The target is a DUF1330 domain-containing protein from Pseudomonadota.

Target sequence: MPAYMISWVRVEDTEVHSKDYLPNAHAILTRHGGKALSIIDNLEATEGNLPDGRFILMEFPTKAHAEGFYNDEEYQPLKALRHTISNSDMAIFDEGLVA

Starting nanobody (VHH), numbered sequentially along the chain: QVQLVESGGGMVQPGGSLRLSCAASGFTDEDGFWSWVRRAPGKGPEWVSVIFLNTGAKSYADSVEGRFTISRDNAKNTLYLQMNSLKPEDTALYYCARTNMLSDGSARTYWGQGTQVTVSS

Backbone model:
């Protein structure tokens, strides 16, 4: 079953993020079958509080694919870069959707 | 034809220093990143340090931060790893790796042959 990753990302260094992180991360993401379904620069809460930042919804073919991306040895330098130039809240889940 | 050649390994006592070099040839792209990866006896690969080619941003694994310094000499097309305060657990075969984005959007990683670092009394 498909898996999903949700995240809120707050980028502190937009030049490094756009030039070094995003292109390389996209190549590795694509290798694991990941794709972005929604990107919203400032998702407003209808009720309650949500994290600040850019909201991203991603889909993977399975949870194993999503975990394969996150733990990919080639992704680890990019993960380290992301942690120094941005802050994020994220989760991976594969629970079925309710129609 | 691209090539990466590491050098500078050797035997050193704990607390010592070494500088590794990785000479690159045949690379035309300045996209991607250039890394040091090590493989200790009986273990899988462990990422050590990286420099990103577009902006020069650098990152280090927690185990080496504060002791190792990655740098690049563009005129010599050479990557360096200055290793200080070496410990026995730093003993490994150290590889230079360069990951480039290809025109189809995929990533390709090129590897050197490795250079041995042995930290022992």
């Amino acid at each position: 079953m498909p898996a999903y990753m949700i995240s809120w990302v707050r980028v502190e260094d937009t030049e490094v993020h756009s030039k070094d992180y995003l292109p390389n991360a996209h190549a590795i993401l694509t290798r694991h079958g990941g794709k972005a379904l929604s990107i919203i620069d400032n998702l407003e809460a209808t009720e309650g509080n949500l994290p600040d930042g850019r909201f991203i919804l991603m889909e993977f073919p399975t949870k194993a694919h999503a975990e394969g991306f996150y733990n990919d040895e080639e992704y680890q330098p990019l993960k380290a870069l992301r942690h120094t130039i941005s802050n994020s809240d994220m989760a991976i889940f594969d629970e079925g959707l309710v129609a | 034809q691209v090539q990466l050649v590491e050098s500078g390994g050797g035997m050193v006592q704990p607390g010592g220093s070494l500088r590794l070099s990785c000479a690159a040839s045949g690379f035309t792209d300045e996209d991607g990143f250039w890394s040091w990866v090590r493989r200790a006896p009986g273990k899988g690969p462990e990422w050590v340090s990286v420099i990103f080619l577009n902006t020069g941003a650098k990152s280090y694994a927690d185990s080496v931060e504060g002791r190792f310094t990655i740098s690049r000499d563009n005129a010599k097309n050479t990557l360096y790893l200055q290793m200080n305060s070496l410990k026995p657990e730093d003993t490994a075969l150290y590889y230079c790796a360069r990951t480039n984005m290809l025109s189809d959007g995929s990533a390709r990683t090129y590897w050197g042959q490795g250079t041995q670092v042995t930290v022992s009394s």

All structures and outcomes here are computed predictions, and no binding was measured.

The first variant puts tyrosine in place of Phe52 in the nanobody's CDR2, and predicted binding is much weaker. The phenylalanine lies against target Asp20, Pro77, Leu78 and Leu81, whereas the tyrosine variant cannot be placed reliably. This largely nonpolar patch probably has trouble accommodating a hydroxyl. The starting design remains the parent sequence.

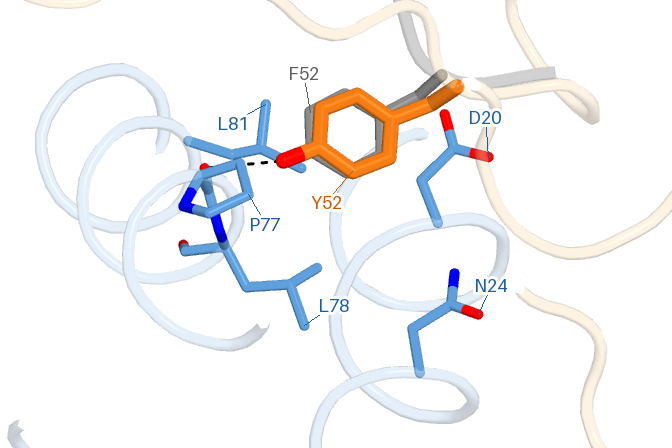
Tyrosine (orange) in place of Phe52 (gray), with target Asp20, Asn24, Pro77, Leu78 and Leu81 in blue. Throughout, dashed lines are the polar contacts of just the one model drawn; only those that persist from model to model count as bonds in the text.

Leucine in place of Gly32, in CDR1, is predicted to be deleterious. The glycine only grazes target Asp20 and Asn24, and with leucine the binding mode becomes uncertain. There may be little room for a side chain, or the loop may need glycine's backbone freedom.

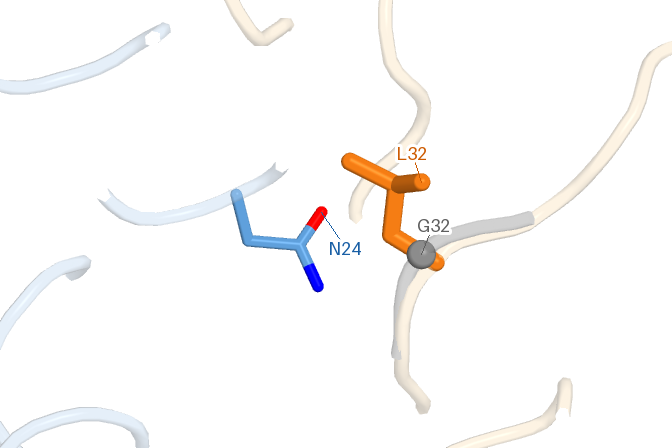
Leucine in place of Gly32, with target Asn24.

With leucine in place of Val50 and glutamate in place of Ala57, both in CDR2, predicted binding is far weaker. In the parent sequence, Val50 rests on target Pro77 and Ala57 on target Val16; the variant yields no dependable complex. Extra bulk, or a carboxylate near target Asp20, could be responsible, but the two replacements cannot be separated.

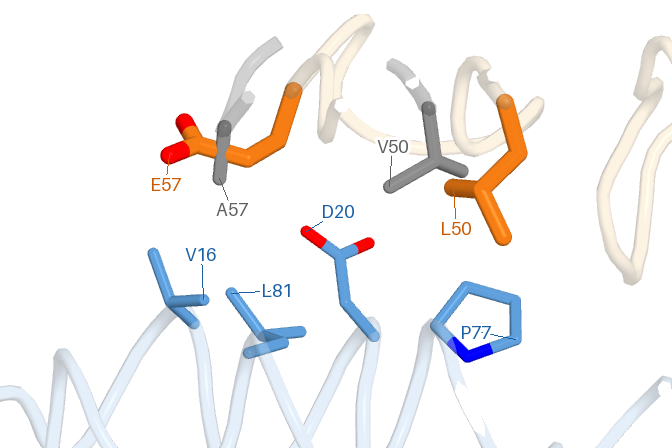
Leucine in place of Val50 and glutamate in place of Ala57, with target Val16, Asp20, Pro77 and Leu81.

Serine in place of Asn54 in CDR2, together with leucine in place of Thr109 in CDR3, is predicted to be strongly deleterious. Asn54 hydrogen-bonds to the backbone of target Lys19, and Thr109 to target Glu74. The variant's position is unresolved. Serine may be too short for the first bond and leucine cannot make the second, so either could contribute.

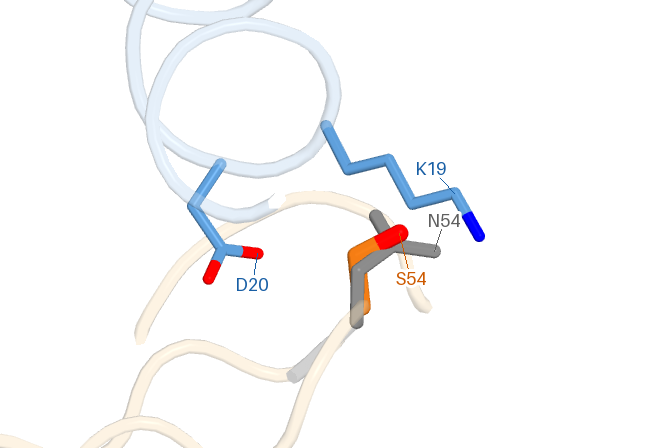
Serine in place of Asn54, with target Lys19 and Asp20.

Glycine in place of Ser106, in CDR3, is predicted to be neutral. Either residue only brushes target Ala27, suggesting that the serine side chain adds little. The parent sequence is kept.

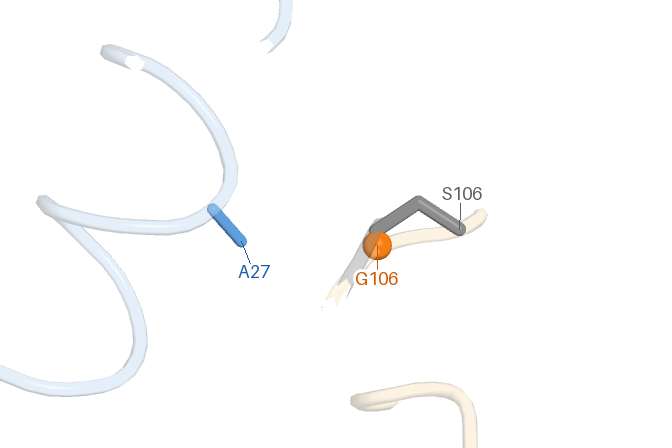
Glycine in place of Ser106, with target Ala27.

Tyrosine in place of Met101, also in CDR3, gives weaker predicted binding. Methionine lies across target Pro23 and Ala27, while the tyrosine variant has no well-defined placement. A flexible chain may follow this helical surface better than a rigid ring.

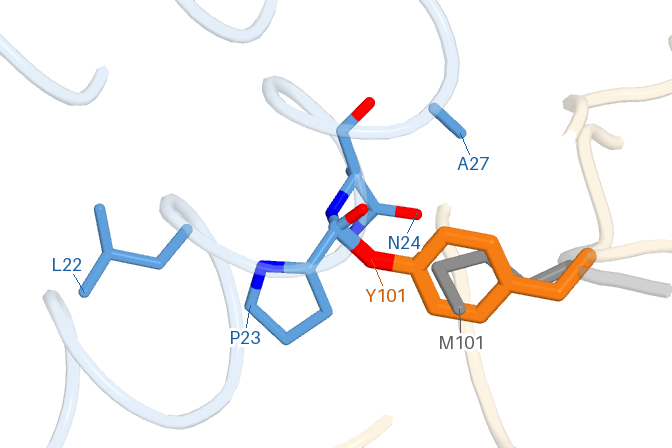
Tyrosine in place of Met101, with target Leu22, Pro23, Asn24 and Ala27.

The next variant has isoleucine in place of Asn54 and aspartate in place of Thr55, and its predicted binding is much weaker. Both original CDR2 residues hydrogen-bond to target Asp20 through their backbones, and Thr55 adds its hydroxyl while touching target Val16 and Lys19. No trustworthy arrangement emerges for the variant. Aspartate plausibly repels Asp20, though isoleucine also gives up the amide that bonds to the Lys19 backbone.

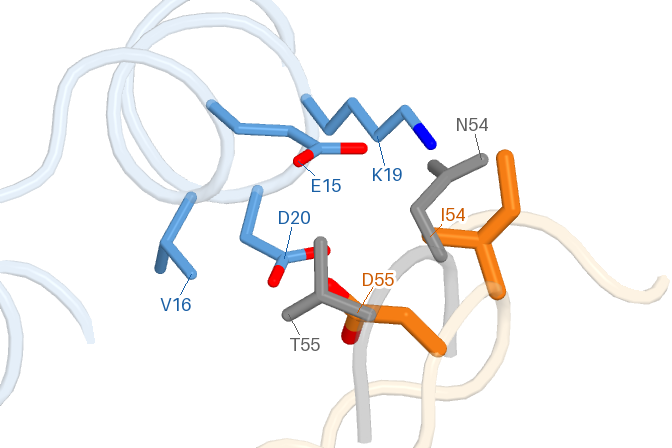
Isoleucine in place of Asn54 and aspartate in place of Thr55, with target Glu15, Val16, Lys19 and Asp20.

Glutamine in place of Ala107, in CDR3, is predicted to be beneficial. Alanine scarcely reaches target Ala27 and Arg31. Glutamine sits against Ala27 and hydrogen-bonds to Arg31 and to both the side chain and backbone of target Asn24. The added reach apparently outweighs binder Phe33 losing contact with target Pro77 and Leu78. This variant becomes the parent sequence.

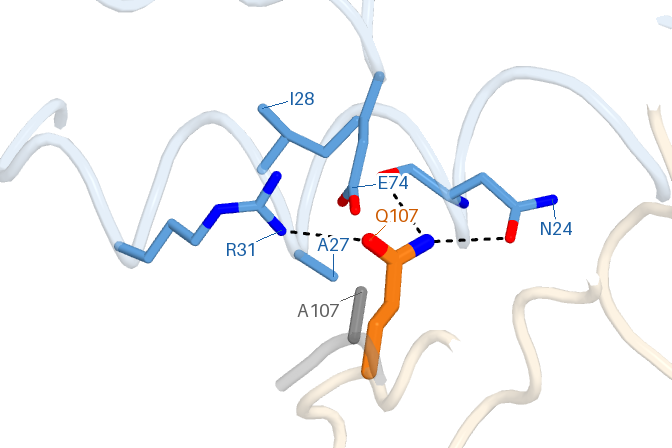
Glutamine in place of Ala107, with target Asn24, Ala27, Ile28, Arg31 and Glu74.

On this background, asparagine in place of Phe52 is predicted to be strongly deleterious, and the complex can no longer be modelled with confidence. A short amide presumably cannot cover target Pro77, Leu78 and Leu81 as the ring does. Taken with the tyrosine result, this suggests a patch that needs nonpolar bulk.

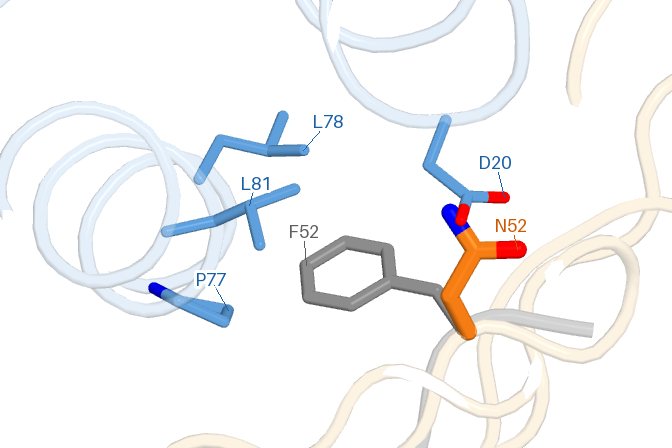
Asparagine in place of Phe52, laid onto the parent's pose, with target Asp20, Pro77, Leu78 and Leu81.

With arginine in place of Ala57, predicted binding is far weaker. The alanine now lies at the fringe of target Val16, Asp20 and Leu81, and the arginine variant finds no convincing fit despite the nearby acid. Since the earlier variant containing glutamate here also fared badly, size seems a likelier constraint than charge.

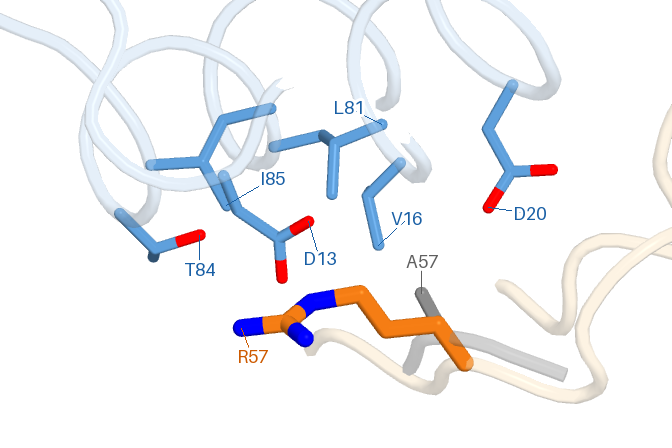
Arginine in place of Ala57, with target Asp13, Val16, Asp20, Leu81, Thr84 and Ile85.

Histidine in place of Asn54 and lysine in place of Ser59, both in CDR2, are together predicted to be neutral. Lysine keeps serine's contact with target Ala80, extends to Leu81 and hydrogen-bonds to Thr84, while binder Trp47 gains packing against target Glu73. Histidine still touches target Lys19 but loses the bond to its backbone, and binder Thr55 loses its Lys19 contact. Gains and losses may cancel, and neither replacement is carried forward.

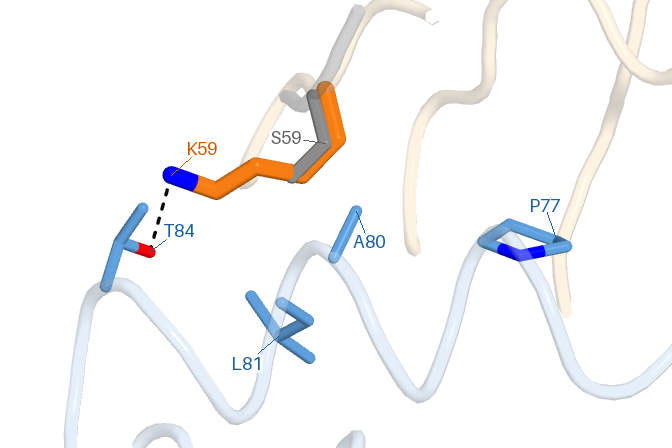
Lysine in place of Ser59, with target Pro77, Ala80, Leu81 and Thr84.

Leucine in place of Gln107 gives stronger predicted binding. Glutamine's hydrogen bonds give way to packing against target Asn24, Ala27 and Ile28, and binder Phe33 regains target Pro77 and Leu78. Binder Trp47 loses a backbone hydrogen bond to target Glu73, and binder Met101 loses Ala27. This helix face appears to reward a longer side chain than alanine, particularly a nonpolar one. Leu107 enters the parent sequence.

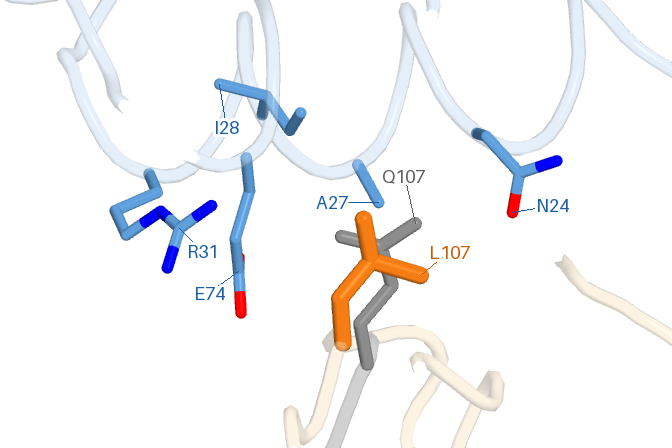
Leucine in place of Gln107, with target Asn24, Ala27, Ile28, Arg31 and Glu74.

Tyrosine in place of Phe33 in CDR1, combined with serine in place of Asn54, is predicted to be beneficial. The ring stays against target Asn24, Pro77 and Leu78, and its new hydroxyl bonds to the backbone of target Glu74. Ser54 only skims target Lys19 and Asp20, without asparagine's hydrogen bonds, and binder Thr55 loses its backbone bond to Asp20. The tyrosine bond is a plausible source of the gain, but neither replacement is tested alone. Both join the parent sequence.

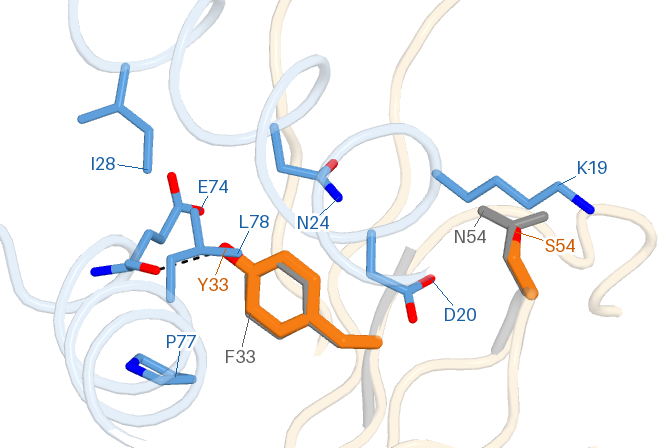
Tyrosine in place of Phe33 and serine in place of Asn54, with target Lys19, Asp20, Asn24, Ile28, Glu74, Pro77 and Leu78.

With isoleucine in place of Val50, predicted binding is much weaker. Isoleucine still meets target Pro77, and binder Trp47 picks up target Gln76, but binder Tyr33 loses its bond to the Glu74 backbone and its contacts with Pro77 and Leu78. The extra carbon seems to disturb the neighbouring packing, which would also fit the earlier variant containing leucine here.

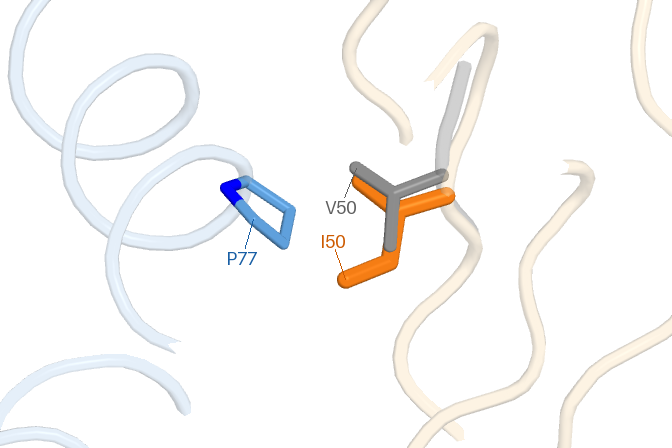
Isoleucine in place of Val50, with target Pro77.

Valine in place of Thr109 is predicted to be deleterious. Valine touches target Glu74 but cannot hydrogen-bond to it, and a new contact between binder Trp47 and target Gln76 does not compensate. Because valine and threonine are nearly the same shape, the hydroxyl is probably what matters, consistent with the earlier variant carrying Leu109.

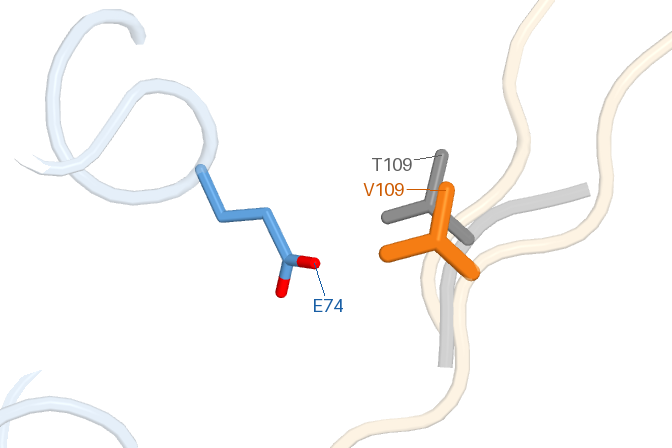
Valine in place of Thr109, with target Glu74.

Methionine in place of Ser35 in CDR1, with lysine in place of Gly105 in CDR3, leaves predicted binding essentially unchanged. Before and after, these positions make only glancing contact with target Pro77 and Ala27, respectively. Elsewhere, binder Ser54 engages target Lys19 and Asp20, binder Trp47 gains target Gln76, and binder Ser59 loses target Ala80, with no evident net effect. Neither replacement is kept.

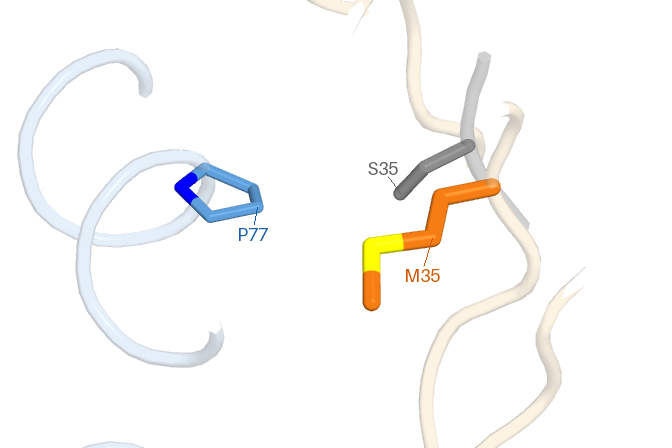
Methionine in place of Ser35, with target Pro77.

The best design of the series therefore carries Tyr33, Ser54 and Leu107. Its interface is modelled with confidence, and its predicted binding is much stronger than that of the starting nanobody.

Final sequence: QVQLVESGGGMVQPGGSLRLSCAASGFTDEDGYWSWVRRAPGKGPEWVSVIFLSTGAKSYADSVEGRFTISRDNAKNTLYLQMNSLKPEDTALYYCARTNMLSDGSLRTYWGQGTQVTVSS

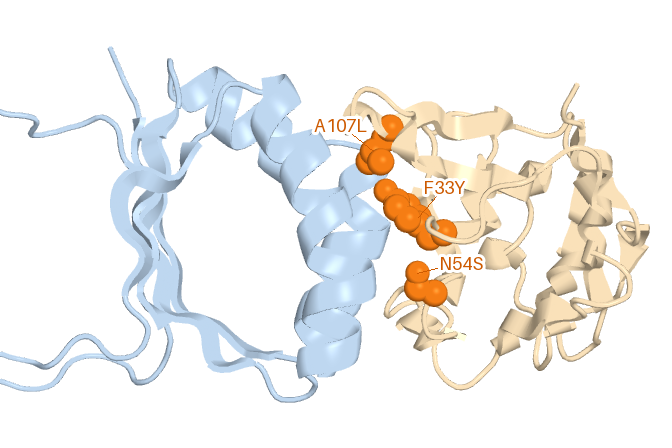
The final complex, with the target pale blue, the binder pale orange and the side chains that differ from the start as orange spheres.

Against this target, the predictions favor closely fitted nonpolar side chains with a few well-placed hydroxyls. At the centre, binder Phe52, Tyr33, Val50 and framework Trp47 gather around target Pro77. Position 52 prefers phenylalanine to either polar alternative, position 50 prefers valine to isoleucine, and position 33 suits an aromatic ring, with tyrosine able to reach the target's Glu74 backbone. Along the target helix from Pro23 to Ile28, the favored binder residues are a flexible methionine at 101 and leucine at 107. Threonines at 55 and 109 supply hydrogen bonds to the target's acidic Asp20 and Glu74.

The predictions argue against enlarging binder Gly32, Val50 or Ala57, putting tyrosine at 101, or removing the hydroxyl at 109. An acid at 55 is also suspect, although it appears only in a paired replacement. Binder positions 35, 54, 59, 105 and 106 look more permissive, at least in some of the combinations tried.